Thioredoxin from Roseiconus lacunae belongs to a family of small redox proteins that exchange disulfides through a pair of active-site cysteines.

The target sequence was: MKEIGESDFQSVVLDSEGVVLVDFWATWCGPCQRQGPVIDELSTEMGKQFVFAKVDIDQHPNLAYEYGIEALPTLMVFKGGKAVEQLVGMHDADQLRKSLESAAAE

The site lay around the active-site residues W28, C29, G30 and P31, with R34 on the same helix as the latter two. It extended over the loop from I69 to P73 and the stretch from V88 to M90, and was flanked by loop residues I57 and D58 and helical P61, N62 and Y65.

The binder was a nanobody, numbered sequentially along its chain, and began as: QVKLEESGGGSVQTGGSLRLTCAASGRTDGLGVMGWFRQAPGKEREFVSGIDWDGDPTGYADSVKGRFTISRDNAKNTVDLQMNSLKPEDTAIYYCAAIIIRYGENAIRFTYYWGQGTQVTVSS

Computed backbone of the complex, before any changes:
């Protein structure tokens, strides 16, 4: 899963024509530490179809502010550079797979 | 639910000092990171300094390092910004910011709160 921030968020997420999952997280967030491995495994399974990225909100507070991040983890699904779904809290692989496939079918 | 009130702003000559205080009141349970932002006329609001709940500064903007010191009193729910060696470029409205954190098994939730701002004017 690719670590991104303010300098590459545009090119990785907003300029993408495909589906991107962005994990907003922090090192002090216990639920985030459990969420990360789930997404890493999913990215191995589906990394040819979808882009998987994470943003550390402590290192990139302006991104968290811009996207109204008020809980961690927050998983955002982008398609064609537009946010199409926001998933607050931990989600299992089946839930994430459904969200990603739904975004792709639009 | 949390109210932030800034005080200590005013006018001072170049080289002078001011001490800003931000007092948090209302529902302060879970009050975590606090800090200061500033906005000069015609510019975007910028980060100045932050401090975590343990009293450790989270950082300083490069333009204020060595001149500004942030500190925190958790018993009073206040955060101070000591501003020394002030320059005309420090002229701005200074805003206090705070995060209330709520812990859960599935998610950690937080809310940002902002003060109304206090004017700092540094004359040459």
């Amino acid at each position: 899963m690719k670590e991104i921030g303010e300098s590459d968020f545009q090119s990785v997420v907003l300029d993408s024509e495909g589906v991107v999952l962005v994990d907003f997280w922090a090192t002090w967030c216990g639920p985030c530490q459990r969420q990360g491995p789930v997404i890493d495994e999913l990215s191995t399974e589906m990394g040819k179809q979808f882009v998987f990225a994470k943003v550390d909100i402590d290192q990139h507070p302006n991104l968290a502010y811009e996207y109204g991040i008020e809980a961690l983890p927050t998983l955002m699904v982008f398609k064609g550079g537009k946010a199409v779904e926001q998933l607050v809290g931990m989600h299992d692989a089946d839930q994430l797979r459904k969200s990603l496939e739904s975004a792709a079918a639009e | 639910q949390v109210k932030l009130e800034e005080s200590g702003g005013g006018s001072v000559q170049t080289g002078g000092s001011l001490r800003l205080t931000c007092a948090a009141s209302g529902r302060t349970d879970g009050l975590g990171v606090m800090g200061w932002f500033r906005q000069a006329p015609g510019k975007e609001r910028e980060f100045v300094s932050g401090i975590d709940w343990d009293g450790d500064p989270t950082g300083y903007a490069d333009s204020v390092k060595g001149r500004f010191t942030i500190s925190r009193d958790n018993a009073k729910n206040t955060v101070d910004l000591q501003m020394n060696s002030l320059k005309p470029e420090d002229t701005a409205i200074y805003y206090c910011a705070a995060i209330i954190i709520r812990y859960g098994e599935n998610a950690i939730r937080f809310t940002y709160y902002w003060g109304q701002g206090t004017q700092v004017t540094v004359s040459s």

Its CDR3 loop made the initial contacts. Binder I108 lay against target W28, C29 and P31, and binder F110 against target I57 and I69 through L72. Main-chain hydrogen bonds joined binder N106, I108 and F110 to target M90, L72 and E70, respectively.

All structures and binding outcomes here were predicted computationally, and none was measured. Each candidate was made from the best design so far, called the template, and compared with it. Substitutions always refer to the binder.

The first candidate carried I99T in CDR3, and the modelled interface improved. Neither isoleucine nor threonine made a lasting contact with the target. Elsewhere, binder framework residue F37 came to rest on target Y65 and the main chain of binder F47 bonded to target N62, while binder R109 left target A71. The smaller, polar residue may have acted indirectly on how the nanobody sat. This became the template.

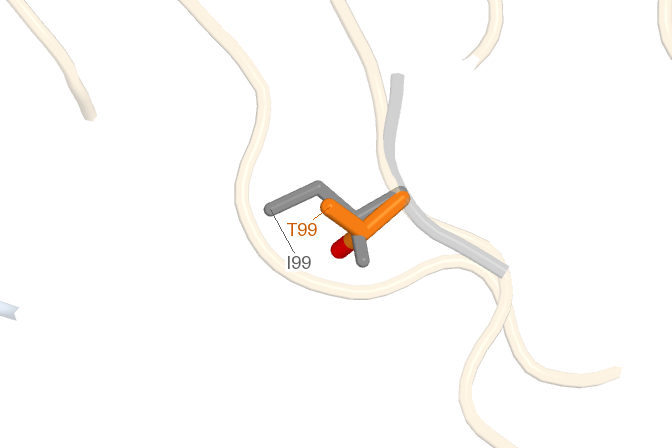
I99T, with no target residue near enough to draw; close-ups show old side chains in gray, new ones in orange and target residues in blue. Here and below, any dashes link polar atoms that lie close in one sampled model; the discussion ignores those that don't recur across predictions.

With T58Y/F110K, computed binding fell steeply, and no reliable binding pose emerged. Binder T58, in CDR2, had only grazed target D58, whereas F110 had covered target I69 through L72. A charged lysine probably suited that largely nonpolar patch poorly, though the bulky tyrosine could also have interfered. The template was kept.

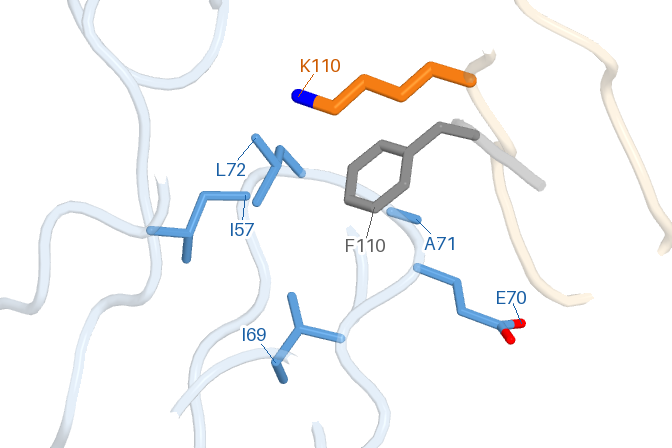
F110K beside target I57, I69, E70, A71 and L72.

E105N/A107W caused a severe deterioration of the modelled interface, leaving no dependable pose. Binder E105 had bonded to target R34 through its main chain, which asparagine could in principle also do. Binder A107 had sat lightly against target P31, L72 and G89, where tryptophan may have been too large. The candidate was discarded.

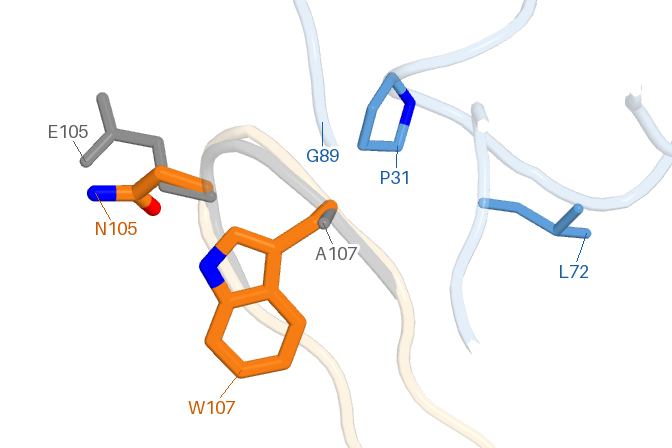
E105N/A107W with target P31, L72 and G89.

R109F/F110D also sent computed binding far down and was rejected. Binder R109 had merely brushed target E70, A71 and V88, so it had little contact to lose. Aspartate at 110, however, put a negative charge near target E70 in place of a well-seated ring. That was a plausible cause, but the model offered no trustworthy pose to inspect.

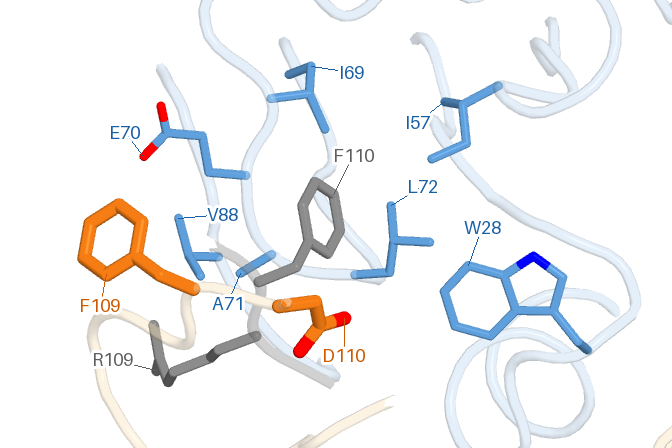
R109F/F110D with target W28, I57, I69 through L72, and V88.

Y112R, late in CDR3, left computed binding essentially unchanged. The tyrosine had just skimmed target I69, while the arginine formed a salt bridge with target D58 and a hydrogen bond to the main chain of target I57. Meanwhile the framework contacts shifted, and binder F37 and F47 lost their holds on target Y65 and N62. Gains and losses apparently cancelled, and the template stood.

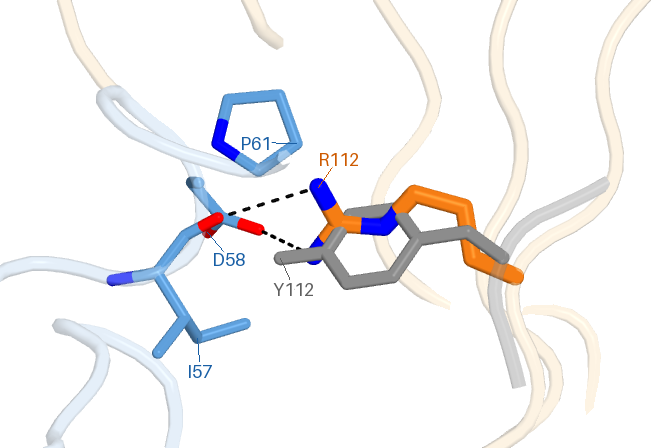
Y112R near target I57, D58 and P61, with the old binder superimposed on the new pose.

After I108T/R109I, the modelled interface deteriorated. Binder T108 kept the main-chain bond to target L72 and still touched target W28 and C29, but no longer packed against P31. Binder I109 was as loosely engaged as the arginine had been. A shorter, more polar residue at 108 probably covered the active-site surface less well, and the pair was dropped.

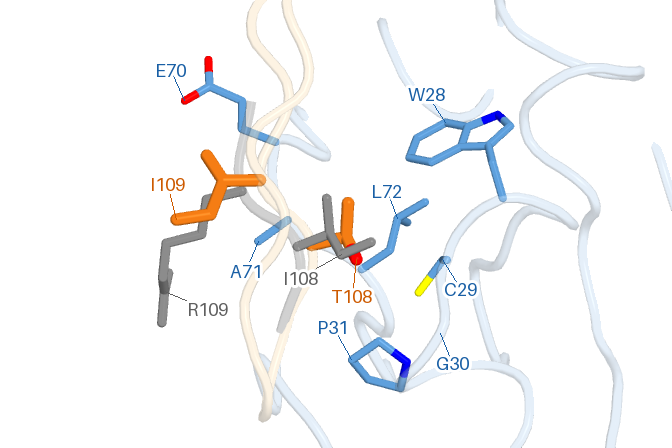
I108T/R109I with target W28 through P31 and E70 through L72.

Computed binding went down with A107F/I108V as well. Valine preserved the contacts of binder I108, while the ring at 107 came near target P31, A71 through P73, and G89 without settling on them. Binder N106 stopped packing against target M90, and binder F37 left target Y65. The added bulk may have nudged the loop out of place. Neither substitution was retained.

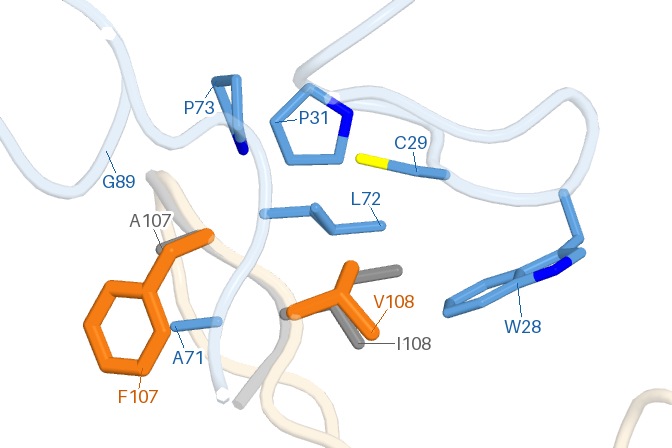
A107F/I108V with target W28, C29, P31, A71, L72, P73 and G89.

T99I/N106D lowered computed binding and yielded no convincing pose, so the template remained. Binder N106 had rested on target G89 and M90 and bonded to the M90 main chain. Aspartate has a similar shape, but its charged side chain cannot donate a hydrogen bond as an amide does. Reverting position 99 also undid the earlier gain, so both substitutions may have cost something.

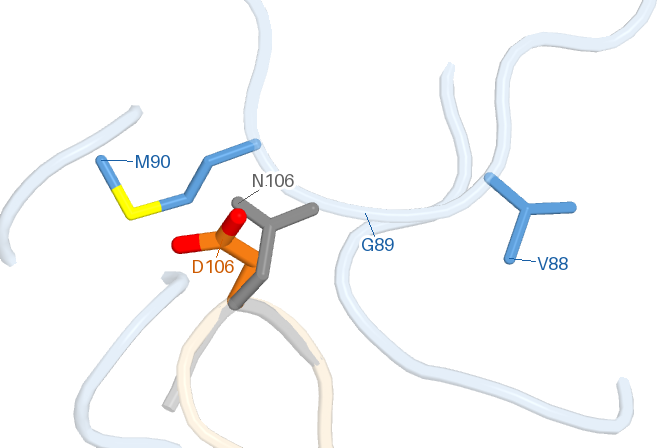
N106D beside target V88, G89 and M90.

The next candidate combined I108W/F110W, and the modelled interface deteriorated. Both tryptophans kept their main-chain bonds and widened their reach: binder W108 added target G30, and binder W110 added target I57 and a hydrogen bond to the main chain of target I69. These contacts did not explain the decline, although strain from fitting the large rings was possible. The candidate was set aside.

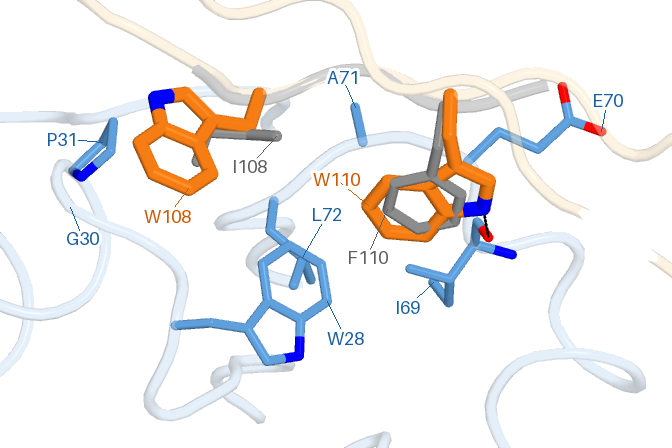
I108W/F110W with target W28, G30, P31 and I69 through L72.

For I108R/F110V, the loss in computed binding was large, and the pose could not be established. Arginine brought a charge to the nonpolar surface of target W28, C29 and P31, while valine shortened the side chain facing target L72. Either could have weakened the hydrophobic centre of the interface. The template was unchanged.

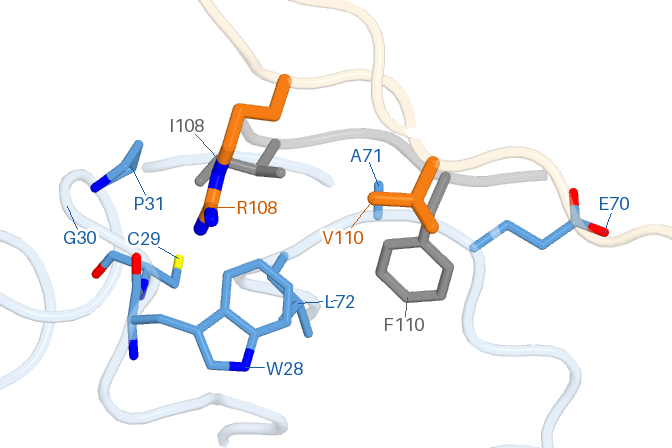
I108R/F110V superimposed on the earlier design's pose, with target W28 through P31 and E70 through L72.

G104D/N106S brought computed binding down and was not adopted. Binder G104 had lightly touched target P31, and aspartate made no lasting contact. Serine at 106 preserved the bond between main chains at target M90, but lost asparagine's additional hydrogen bond and its packing on target G89 and M90. It was probably too short to do the amide's work.

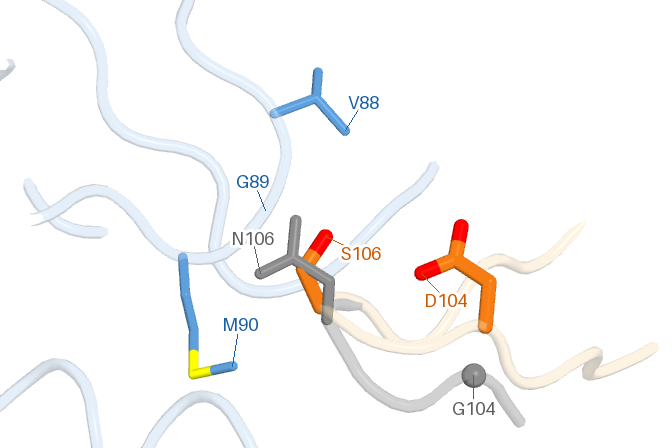
G104D/N106S with target V88, G89 and M90.

With A107V/F110L, the modelled interface improved. Valine packed against target G89, which alanine had only approached. Leucine covered less than phenylalanine, but stayed on target E70 and L72 and kept the main-chain bond to E70. Binder N106 gained a hydrogen bond to target R34, and binder Y112 one to the main chain of target I69, although binder F37 left target Y65. Medium-sized aliphatic groups may have let the loop seat better. The pair, whose effects could not be separated, entered the template.

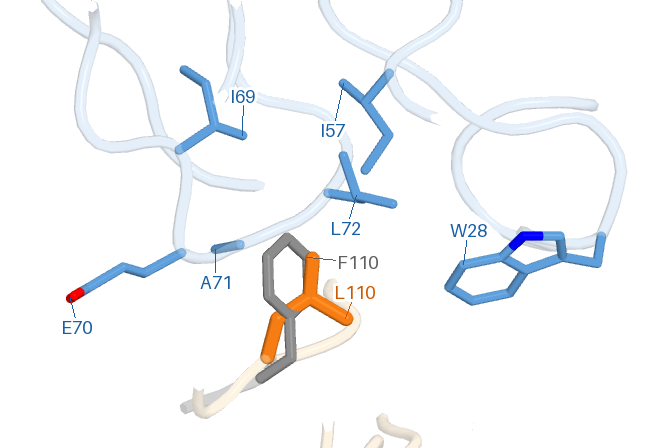
F110L beside target W28, I57 and I69 through L72.

L110G alone made computed binding plunge, with no credible pose remaining. Glycine could still offer main-chain atoms to target E70, but it removed the side chain lying on target E70 and L72 and made the loop more flexible. This single substitution showed that the model depended on the side chain at 110, and leucine stayed.

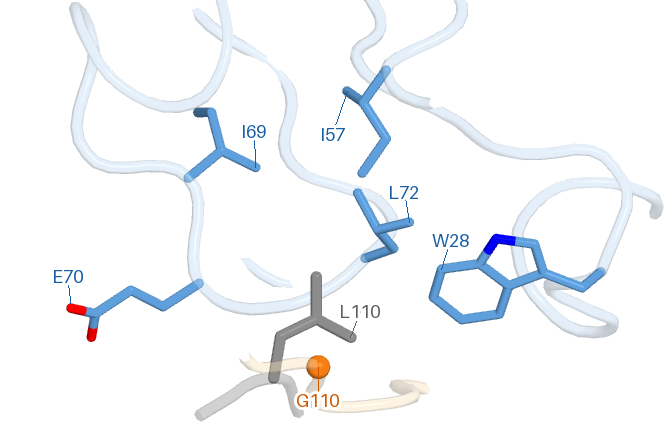
L110G beside target W28, I57, I69, E70 and L72.

Under I101K/N106G, the modelled interface deteriorated sharply and no pose could be assigned with confidence. Binder I101, in CDR3, had lain against target W28, and binder N106 had engaged target R34 and M90. The candidate thus put a charge at a hydrophobic contact and removed a hydrogen-bonding side chain. Either might have sufficed, and both were discarded.

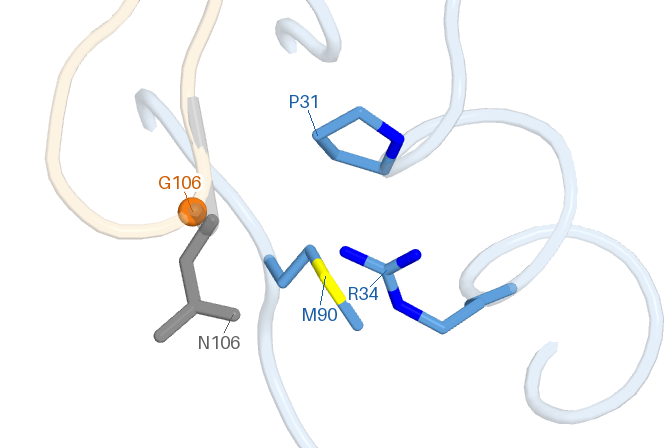
N106G beside target P31, R34 and M90.

T58I/I108P produced a large fall in computed binding and left the pose uncertain. In this template, binder T58 rested on target D58 and bonded through its main chain to target Q59, a polar setting for isoleucine. Proline at 108 lacks a main-chain NH and restricts the loop's shape, so it probably disrupted the pairing with target L72. The template was retained.

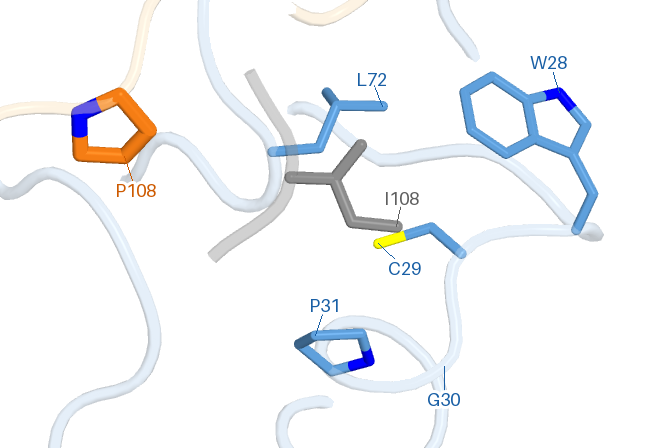
I108P superimposed on the earlier design's pose, with target W28 through P31 and L72.

Computed binding declined with E105F/V107I. Binder F105 kept the main-chain bond to target R34, and binder I107 added packing on target A71 and V88 to that on G89. The contacts gave no clear reason for the decline, though losing a negative charge near target R34 or crowding at 107 might have contributed. The pair went no further.

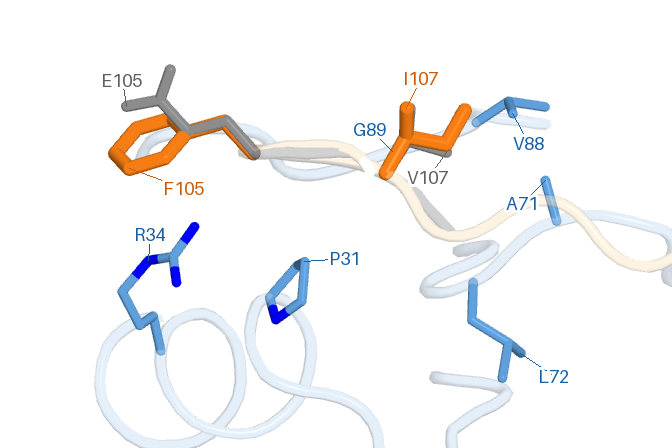
E105F/V107I with target P31, R34, A71, L72, V88 and G89.

N106L/V107T made the modelled interface deteriorate greatly, and no reliable pose was found. Both substitutions roughly preserved size while reversing polarity. Leucine could not reproduce asparagine's hydrogen bonding near target R34, and threonine introduced a hydroxyl where valine had met target G89. Shape alone appeared insufficient for this pair, which was rejected.

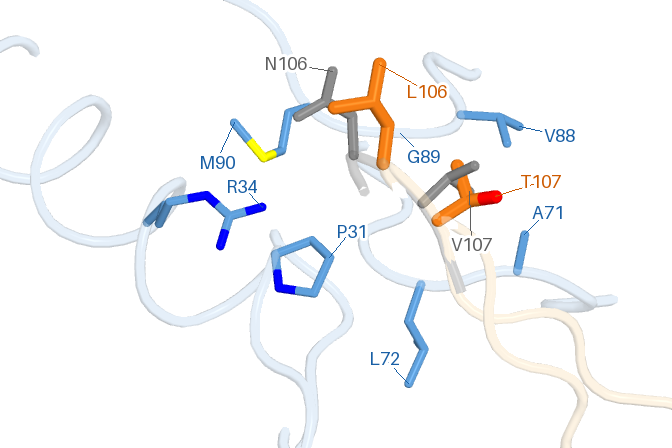
N106L/V107T with target P31, R34, A71, L72 and V88 through M90.

R109W/Y112R raised computed binding. Tryptophan lay against target A71 and V88, small nonpolar residues that arginine had only brushed. Binder R112 lost the tyrosine's bond to target I69 and scarcely reached target Y65, but binder F37 and R45 now packed on Y65, while binder T58 loosened from target D58. Since Y112R alone had been neutral on an earlier template, tryptophan was the likelier source of the gain, though it was never tested alone. Both were carried forward.

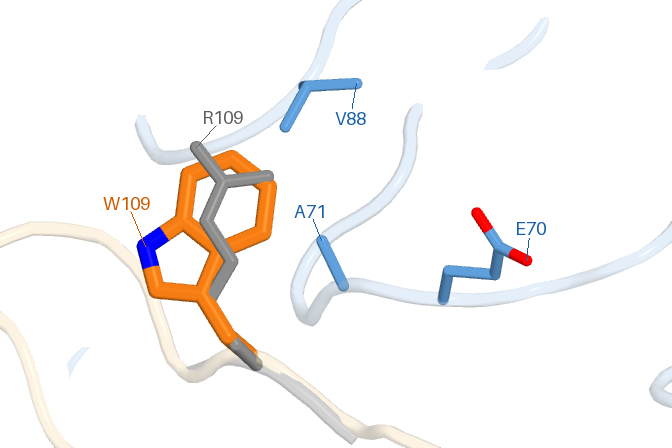
R109W beside target E70, A71 and V88.

With I108F/R112W, computed binding went down by a wide margin. Binder F108 reproduced the isoleucine's contacts, and binder W112 spread over target P61, A64 and Y65 and bonded to the main chain of target I69. However, binder F37 and R45 lost target Y65, and binder F47 lost its bond to target N62. The tryptophan may have displaced the framework from this helix, though a poor fit at 108 could not be excluded. The template was kept.

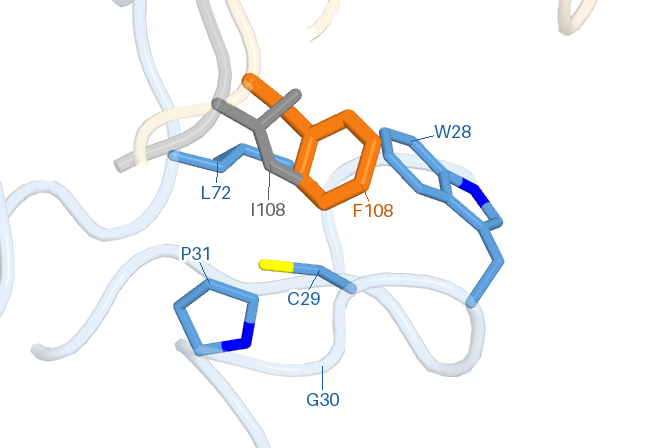
I108F beside target W28 through P31 and L72.

The best design therefore carried I99T/A107V/R109W/F110L/Y112R. Its modelled interface was greatly improved over that of the starting nanobody and was predicted with confidence.

Its sequence was: QVKLEESGGGSVQTGGSLRLTCAASGRTDGLGVMGWFRQAPGKEREFVSGIDWDGDPTGYADSVKGRFTISRDNAKNTVDLQMNSLKPEDTAIYYCAATIIRYGENVIWLTRYWGQGTQVTVSS

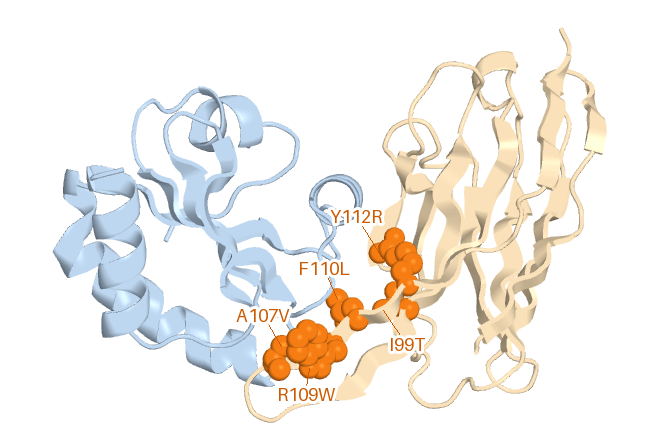
The final complex, with the target in pale blue, the binder in pale orange and side chains that differ from the start as orange spheres.

For this target, the predictions favored a CDR3 segment held by main-chain hydrogen bonds from binder positions 105, 106, 108 and 110 to target R34, M90, L72 and E70. Along it, they favored an asparagine amide at 106 between target R34 and M90, a compact valine at 107 against target G89, and isoleucine at 108 over target W28, C29 and P31. The preferred design continued with a broad aromatic ring at 109 on target A71 and V88, and a medium-sized hydrophobic residue at 110 against target L72. Around this core, binder W53 and I101 covered target W28, while framework residues F37, R45, F47 and W114 met the helix bearing target P61, N62 and Y65. Threonine was preferred at 99 despite making no steady contact.

The predictions disfavored glycine at 110 most directly. With the caution that paired substitutions shared their outcomes, they also argued against charge at 108 or 110, proline at 108, replacing the amide at 106, and aromatic bulk at 107 or 108. Extra contacts did not reliably raise computed binding, and the favored side chains were those that fitted while leaving the loop's main-chain pairing and the framework's hold on the target largely intact.